User: What surface does this antibody Fv cover on its target, an HTH gntR-type domain-containing protein from Actinomycetes?

Target: MHASCRTFTFDSVEEKINPAAASYHYEQLAKIIENKIRTGEFAAGSRLPGELILSQEYGVGSNTVRRALDILRERGLIITVRARGSFVVEQLPAAESGQGGE

Starting Fv: VH: EVQLVQSGAEVKKPGESLKISCKGSGYTVTNSQDGWVRQMPGKGLEWMGIIYLGNSVTRYSPSFQGQVTISADKSITTAYLQWSSLKASDTAMYYCARIEWINSRMHEYWGQGTLVTVSS VL: DIVMTQTPLSSPVTLGQPASISCRSSQSFGSDYIYVALSWLQQRPGQPPRLLIYKASNRASGVPDRFSGSGAGTDFTLKISRVEAEDVGVYYCMQNLNYLYTFGGGTKVEIK

In silico complex, binder last:
Amino acid sequence: MHASCRTFTFDSVEEKINPAAASYHYEQLAKIIENKIRTGEFAAGSRLPGELILSQEYGVGSNTVRRALDILRERGLIITVRARGSFVVEQLPAAESGQGGE
Amino acid sequence: EVQLVQSGAEVKKPGESLKISCKGSGYTVTNSQDGWVRQMPGKGLEWMGIIYLGNSVTRYSPSFQGQVTISADKSITTAYLQWSSLKASDTAMYYCARIEWINSRMHEYWGQGTLVTVSS
Amino acid sequence: DIVMTQTPLSSPVTLGQPASISCRSSQSFGSDYIYVALSWLQQRPGQPPRLLIYKASNRASGVPDRFSGSGAGTDFTLKISRVEAEDVGVYYCMQNLNYLYTFGGGTKVEIK
């Protein structure tokens, strides 16, 4: 079984969990989902894939997914509606990219 | 294959209203978005705003907020761009674009353009 | 908000020679954010734009491999390894972060 073999010339860079990185998997997953929200791949006002689908897609456990979703809720990017799932907010908060010096 | 067909060219006077359309053929996906782009004569491209067909969420570029209205009728897969009172400076080519994400790949389709001329 | 600055404004190129187009973002979002939000478009004379590159380096369907994109930080490059007659037109970089789409000013590629 082969995932896509990466031969460069800037072939497709798929967002993936990097087990060798220092950051926790849930931090990486939260970043990946945030990127998809902010570029419209996960549309404003739409429902995210469910926890099981996210777990399967990114190869992480359900606790990792829940912690990533907690981060996204804390940042105001999603809301969770009981029995309906998690939804991307309609008006995105500002990205942290504009913070400048402290 | 997705095709976007825009309404025909328009010649208008300042102060008149106008609504132009962009009709898509093919199916609608939940993450599909339709955008409008202005190209003034001899100039570059400017994004005006977007609408998501699935939920009608809209977003405008700051330069166009309050200047135009973007809407959609998802039952006929059509997006609209609308002015309540045209100005001569609205003379431009207007393109619609549809962006879809399928398996993390971006697909982008463009209409043929609608030339709008506003003159006295 | 975000300004995308392209250079050069015009790039006359001998047929079969390479062309290189630069795009700089006014804001640094960290490599992850900018990389995922940057696209390159081509507009041939008299035609609507078409997507060439998305996520900084991914070729869109049907785009020849002579087109390649690269970048780091706020600086991005589109390269055409061997310019063909059909490559004449204006090239735009575009970012779409937070649904705030902006284009660069465009770079005209022409055969000299």
């Amino acid at each position: 079984m082969h995932a896509s073999c990466r031969t460069f010339t800037f072939d497709s860079v798929e967002e993936k969990i990097n087990p060798a990185a220092a950051s926790y998997h849930y931090e990486q997953l939260a970043k990946i989902i945030e990127n998809k929200i902010r570029t419209g791949e996960f549309a404003a006002g739409s429902r995210l894939p469910g926890e099981l689908i996210l777990s399967q897609e990114y190869g992480v456990g359900s606790n990792t997914v829940r912690r990533a979703l907690d981060i996204l809720r804390e940042r105001g990017l999603i809301i969770t509606v009981r029995a309906r799932g998690s939804f991307v907010v309609e008006q995105l908060p500002a990205a942290e990219s504009g913070q400048g010096g402290e | 294959e997705v095709q976007l067909v825009q309404s025909g060219a328009e010649v208008k006077k300042p102060g008149e209203s106008l609504k132009i359309s962009c009709k898509g053929s093919g199916y609608t996906v939940t993450n599909s978005q339709d955008g409008w782009v202005r190209q003034m004569p001899g100039k570059g491209l400017e994004w005006m705003g977007i609408i998501y067909l699935g939920n009608s969420v809209t977003r405008y570029s700051p330069s166009f907020q309050g200047q135009v209205t973007i809407s959609a009728d998802k039952s006929i897969t059509t997006a609209y761009l609308q002015w309540s009172s045209l100005k001569a400076s609205d003379t431009a080519m207007y393109y619609c674009a549809r962006i879809e994400w399928i398996n993390s790949r971006m697909h982008e389709y463009w209409g043929q353009g609608t030339l709008v001329t506003v003159s006295s | 908000d975000i300004v995308m600055t392209q250079t050069p404004l015009s790039s006359p190129v001998t047929l079969g020679q390479p062309a290189s187009i630069s795009c700089r973002s006014s804001q640094s979002f960290g490599s992850d954010y900018i990389y995922v939000a940057l696209s390159w478009l081509q507009q041939r004379p008299g035609q609507p734009p078409r997507l060439l590159i998305y996520k900084a380096s991914n070729r869109a369907s049907g785009v020849p491999d002579r087109f390649s994109g690269s970048g780091a930080g706020t600086d991005f490059t589109l390269k055409i390894s061997r310019v063909e007659a059909e490559d004449v037109g204006v090239y735009y970089c575009m970012q779409n972060l937070n649904y705030l789409y902006t284009f660069g000013g465009g770079t005209k590629v022409e055969i000299k």

Model: It covers a helix carrying target Lys31, Asn35, Arg38 and Thr39, the loop that follows, and loops around Glu15 and Glu90. Numbering is sequential along each chain. All structures and binding changes come from a model's assessment of the interface, not from measurement. Each design is compared with the parent sequence, the best so far.

User: Tell me whether heavy-chain N31S with W101P affects binding.

Model: It seems to: predicted binding weakens sharply. Heavy-chain Trp101 rests against target Glu41, which Asn31 only grazes, and the variant has no reliable placement. Proline may remove packing or distort CDR-H3, but neither mutation is isolated.

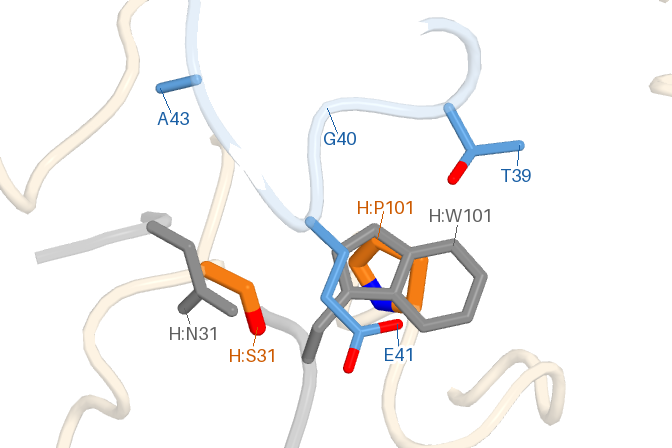
Heavy-chain W101P and N31S near target Gly40 and Glu41, with old side chains gray, new ones orange and target residues blue. The close-ups each come from a single predicted structure, whose polar contacts are dashed; the text goes by what most predictions agree on, which may be fewer bonds.

User: How would you describe the impact of heavy-chain V57I with light-chain F29Y and N98D?

Model: Positive, by prediction, so this becomes the parent sequence. Light-chain Asp98 turns a hydrogen bond to target Arg38 into a salt bridge, and light-chain Tyr29 reaches target Ala95. Heavy-chain Ile57 stays against target Glu90. The charge pairing plausibly helps, though the pose also shifts.

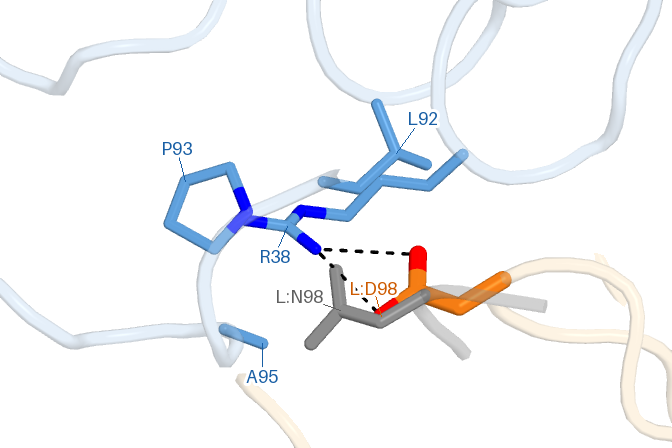
Light-chain N98D near target Arg38 and Leu92.

User: Imagine adding light-chain K55R, D98Q and Y99H. How would affinity compare?

Model: Much lower affinity is predicted. Light-chain position 55 loses its salt bridges to target Glu15 and Glu41, and neutral light-chain Gln98 loses the one to target Arg38. New backbone hydrogen bonds apparently cannot compensate.

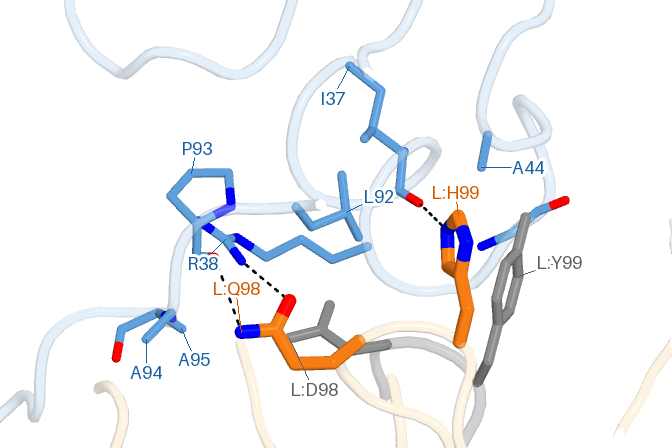
Light-chain Y99H and D98Q near target Ile37, Arg38 and Pro93.

User: Do heavy-chain W101K and S104N with light-chain A37Y weaken or strengthen the association?

Model: They greatly weaken it in the model, leaving no dependable pose. In the parent sequence, heavy-chain Ser104 hydrogen-bonds to target Lys36 and Glu41, and light-chain Ala37 skims target Thr39. Losing tryptophan or crowding either small site could be responsible.

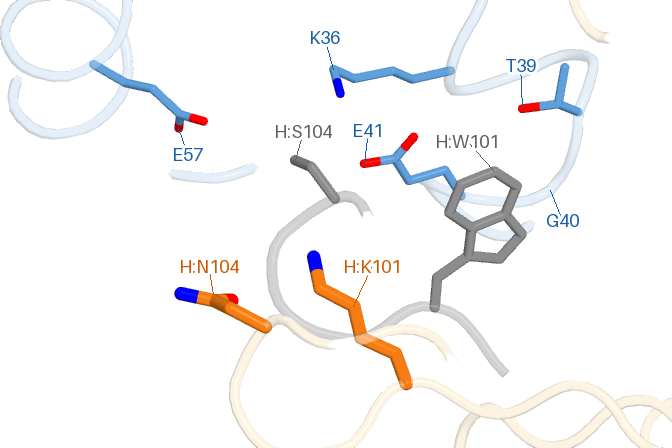
Heavy-chain W101K and S104N, overlaid on the parent pose, near target Lys36 and Glu41.

User: Should heavy-chain W101P with light-chain Y33N, Y35F and S57D be considered a gain-of-binding design?

Model: No, predicted binding falls steeply, and the placement is uncertain. The mutations remove two rings that lie against the target: heavy-chain Trp101 at target Glu41 and light-chain Tyr33 along the helix. That may cost too much packing.

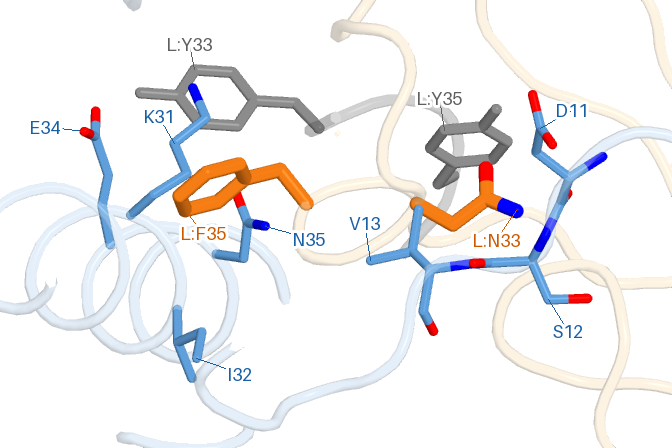
Light-chain Y33N and Y35F, overlaid on the parent pose, near target Val13, Glu34 and Asn35.

User: Is the design with heavy-chain D34N, I57V and R105Q plus light-chain Y33L a stronger binder?

Model: No, it is expected to bind about as well, so the parent sequence stays. Light-chain Leu33 loses tyrosine's hydrogen bond to target Glu34 but keeps contact with target Asn35 and Arg38. Heavy-chain Val57 still meets target Glu90, and the other two positions make no lasting contact.

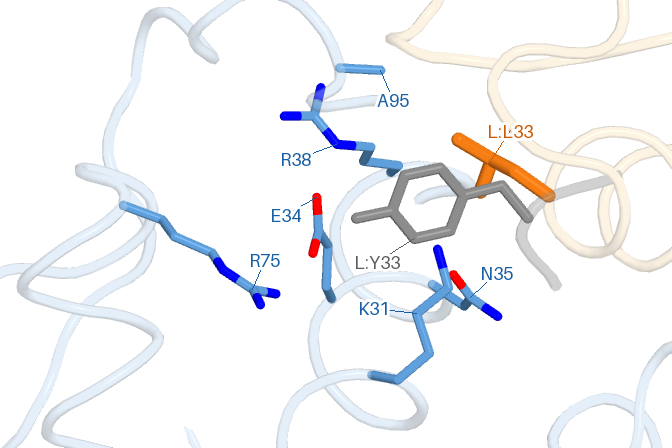
Light-chain Y33L near target Glu34, Asn35 and Arg38.

User: Tell me whether light-chain G30N, Y33L, K55F and Y99L affect binding.

Model: They seem to: modelled binding weakens. Uncharged light-chain Phe55 cannot pair with target Glu15 and Glu41, a likely cost. In the shifted pose, the other three new side chains only brush the target.

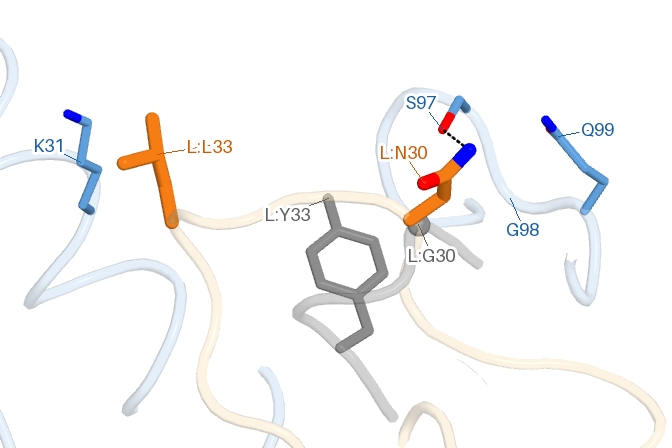
Light-chain Y33L and G30N near target Lys31, Ser97 and Gly98, with the old binder overlaid on the new pose.

User: How would you describe the impact of heavy-chain Q33S with light-chain S28H and D32F?

Model: Negligible, the model suggests. Light-chain His28 gains a backbone hydrogen bond with target Gly98, light-chain Phe32 adds contact with target Asn35, and heavy-chain position 33 loses only faint contacts. Touching more of the target does not necessarily help.

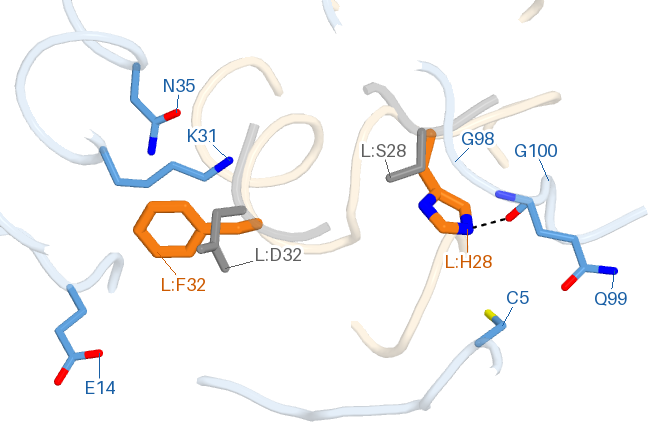
Light-chain S28H and D32F near target Lys31, Asn35 and Gly98.

User: Imagine a version differing only by heavy-chain I57V and light-chain V36L. How would its affinity compare?

Model: Its computed affinity is lower. Heavy-chain position 57 still meets target Glu90, and light-chain position 36 still meets target Asn35, so the contacts don't explain the loss.

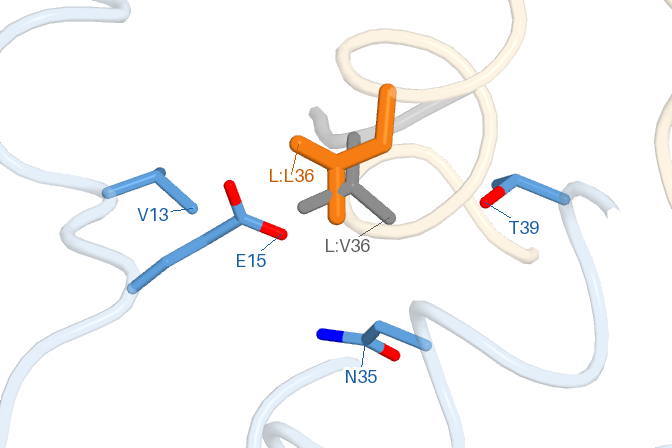
Light-chain V36L near target Asn35 and Thr39.

User: Do heavy-chain Y52F and I57H with light-chain D32Q and A37L weaken or strengthen the association?

Model: They are predicted to weaken it. Heavy-chain His57 and light-chain Gln32 largely let go of target Glu90 and Lys31, respectively. Light-chain Leu37 now presses on target Thr39, and its bulk may contribute to the altered pose.

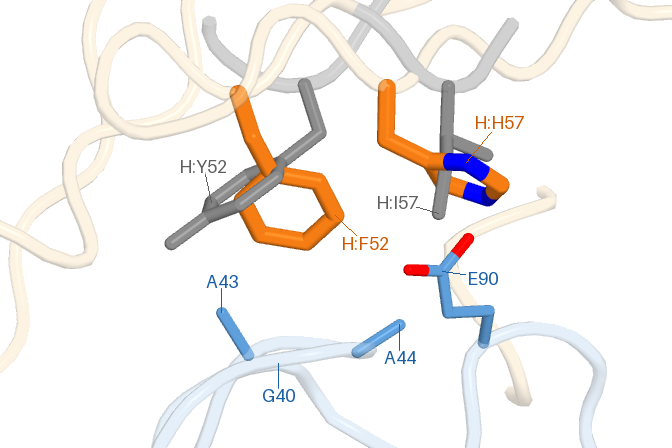
Heavy-chain Y52F and I57H near target Ala43 and Glu90.

User: Should light-chain A37W with L97W be considered a gain-of-binding design?

Model: No, the model gives a large loss. Both tryptophans reach target Thr39, but the Fv moves, separating light-chain Asp32 from target Lys31 and light-chain Tyr33 from target Glu34. The rings may be too large for this stretch of helix.

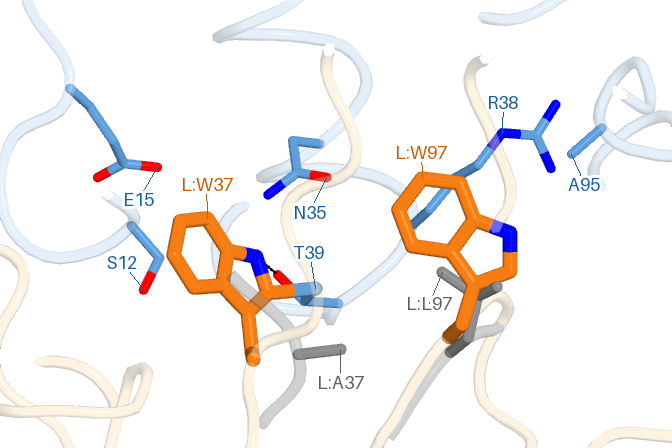
Light-chain L97W and A37W near target Glu15, Arg38 and Thr39.

User: Is the design with heavy-chain N55L, I57M and W101N plus light-chain A37L a stronger binder?

Model: No, it is predicted to be far weaker, with no trustworthy pose. Leucine cannot supply a side-chain hydrogen bond where heavy-chain Asn55 meets the backbone of target Ala44, and the tryptophan against target Glu41 is gone again. Either could matter.

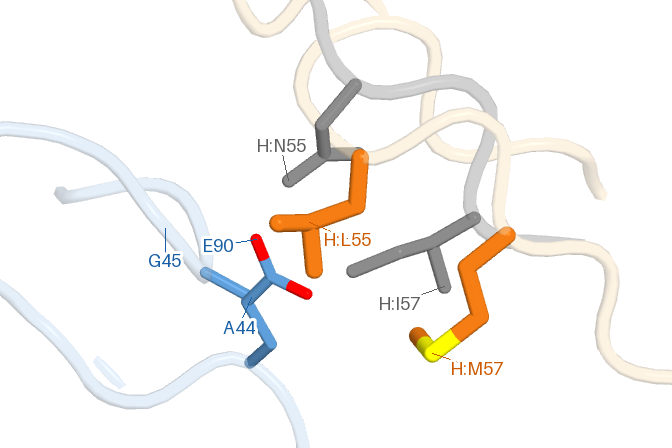
Heavy-chain N55L and I57M, overlaid on the parent pose, near target Ala44 and Glu90.

User: Tell me whether light-chain Y33L with N58K affects binding.

Model: It seems to: predicted binding improves, and both mutations join the parent sequence. Light-chain Leu33 holds target Asn35 and Arg38, while the pose adjusts and light-chain Asp32 leaves target Lys31 to hydrogen-bond with target Ser12. Light-chain Lys58 has no stable contact. Since Y33L also appears in neutral and weaker designs, the cause is unclear.

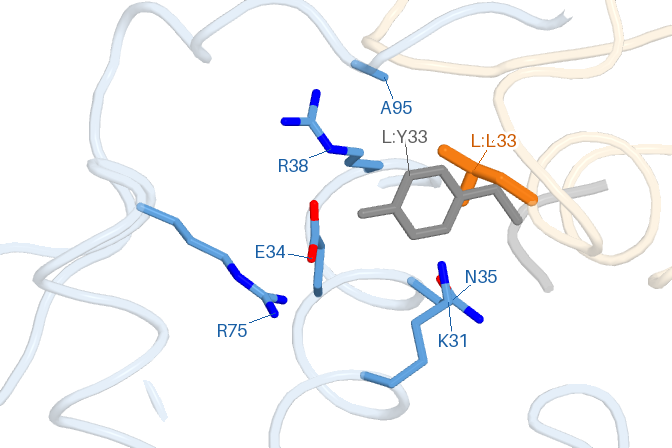
Light-chain Y33L near target Lys31, Asn35 and Arg38.

User: How would you describe the impact of heavy-chain N55E and S104K with light-chain L33H and N96L?

Model: Strongly negative in the prediction, which finds no convincing placement. Hydrogen bonds are at stake from heavy-chain Asn55 to target Ala44, heavy-chain Ser104 to target Lys36 and Glu41, and light-chain Asn96 to target Thr39. The new lysine may also repel target Lys36.

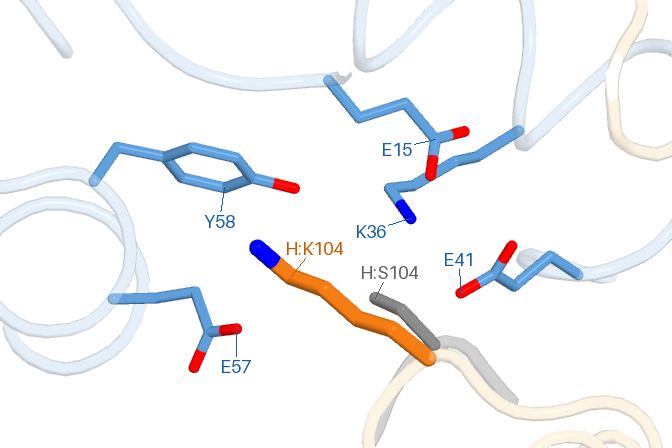
Heavy-chain S104K, overlaid on the parent pose, near target Lys36 and Glu41.

User: Imagine heavy-chain R59S with light-chain L33F and K55R. How would affinity compare?

Model: Lower affinity is expected. Light-chain Arg55 keeps the salt bridges this time, but heavy-chain Ser59 loses arginine's hydrogen bond to the backbone of target Glu90. The pose also changes, pulling light-chain Asp32 off target Ser12 and Val13. Either loss may contribute.

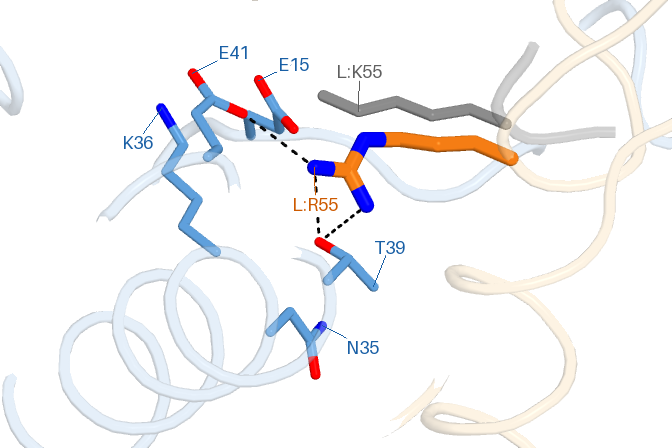
Light-chain K55R near target Glu15, Thr39 and Glu41.

User: Do light-chain Y29I, L33F, Y35W and Y99F weaken or strengthen the association?

Model: They weaken the modelled association greatly. Light-chain position 33 moves from target Asn35 and Arg38 to Lys31, and light-chain position 35 from target Val13 to the helix, suggesting that larger rings displace CDR-L1. Light-chain Phe99 also lacks tyrosine's hydrogen bonds to the target backbone.

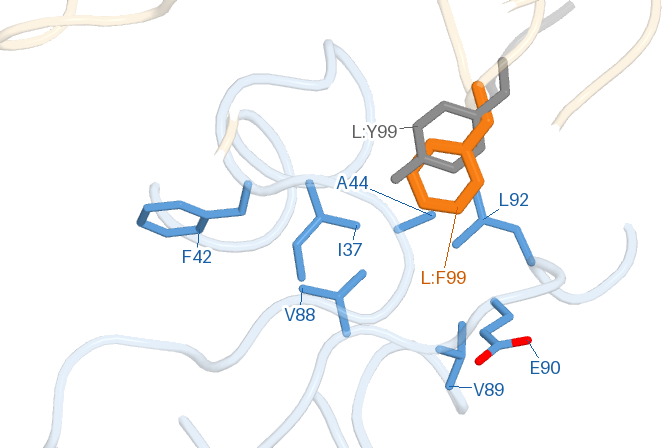
Light-chain Y99F near target Ile37, Phe42 and Ala44.

User: Should light-chain D32S with D98N be considered a gain-of-binding design?

Model: No, it loses predicted binding. Light-chain Asn98 trades the salt bridge with target Arg38 for a hydrogen bond, and light-chain Ser32 loses the bond to target Ser12. This fits a preference for an acid opposite target Arg38, without isolating it.

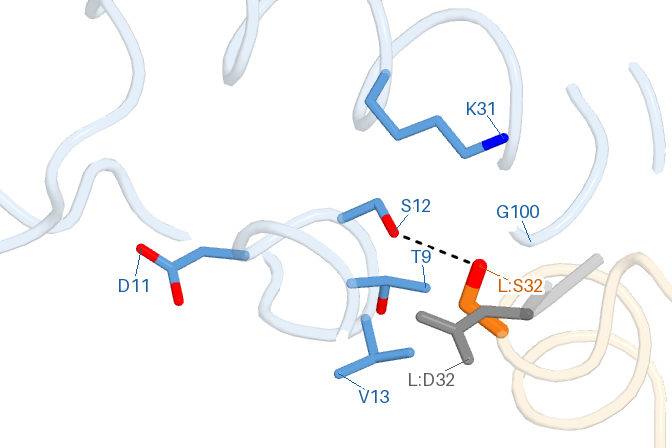
Light-chain D32S near target Asp11, Ser12 and Lys31.

User: Is the design with heavy-chain T28I plus light-chain G30D, D32S and Y99G a stronger binder?

Model: Yes, it is predicted to be stronger and becomes the parent sequence. Light-chain Asp30 forms a salt bridge with target Lys31. Light-chain Ser32 hydrogen-bonds to target Asn35 and removes a negative charge near target Asp11. Light-chain Gly99 gives up tyrosine's contacts, while heavy-chain Tyr52 reaches target Ala44 and heavy-chain Asn31 bonds to the backbone of target Glu41. Heavy-chain Ile28 makes no lasting contact. Better charge matching may outweigh the lost ring.

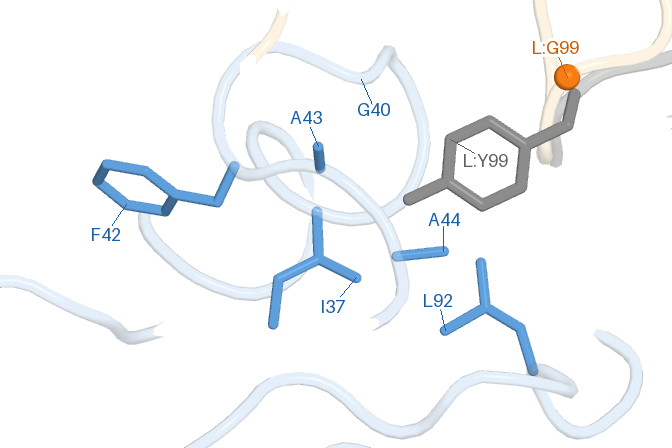
Light-chain Y99G near target Ile37, Ala44 and Leu92.

User: Which design is best overall?

Model: That last one, with a confidently modelled interface and far better predicted binding than the start. It carries heavy-chain T28I and V57I, and light-chain F29Y, G30D, D32S, Y33L, N58K, N98D and Y99G.

Final Fv: VH: EVQLVQSGAEVKKPGESLKISCKGSGYIVTNSQDGWVRQMPGKGLEWMGIIYLGNSITRYSPSFQGQVTISADKSITTAYLQWSSLKASDTAMYYCARIEWINSRMHEYWGQGTLVTVSS VL: DIVMTQTPLSSPVTLGQPASISCRSSQSYDSSLIYVALSWLQQRPGQPPRLLIYKASKRASGVPDRFSGSGAGTDFTLKISRVEAEDVGVYYCMQNLDGLYTFGGGTKVEIK

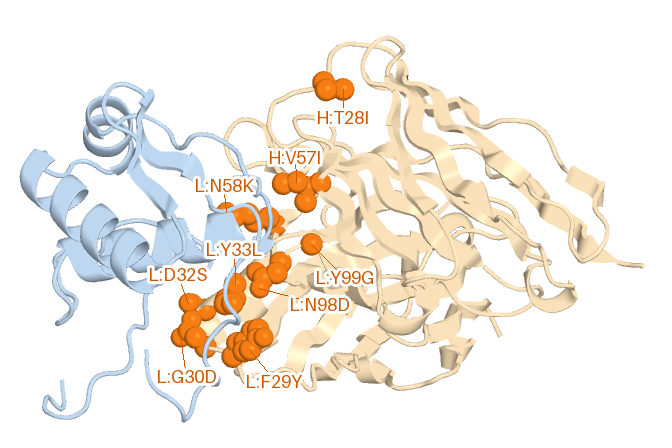
The final complex, with the target pale blue, the binder pale orange and side chains that differ from the start as orange spheres.

User: What does this target want from a binder?

Model: The mutations come in groups, so individual roles are inferred. The predictions favor complementary charges on the light chain: aspartates at 30 and 98 facing target Lys31 and Arg38, and lysine at 55 facing target Glu15 and Glu41. Leucine suffices at light-chain 33, and light-chain 99 can do without a ring.

They also favor keeping heavy-chain Trp101 against target Glu41, heavy-chain Tyr52 against target Ala43 and Ala44, and heavy-chain Ile57 against target Glu90. Around these sit hydrogen-bonding residues: heavy-chain Asn55, Arg59 and Ser104, and light-chain Asn96.

They argue against replacing heavy-chain Trp101, neutralizing light-chain Lys55 or Asp98, or adding bulk at light-chain 35 to 37, where every design with a larger side chain is predicted to bind more weakly.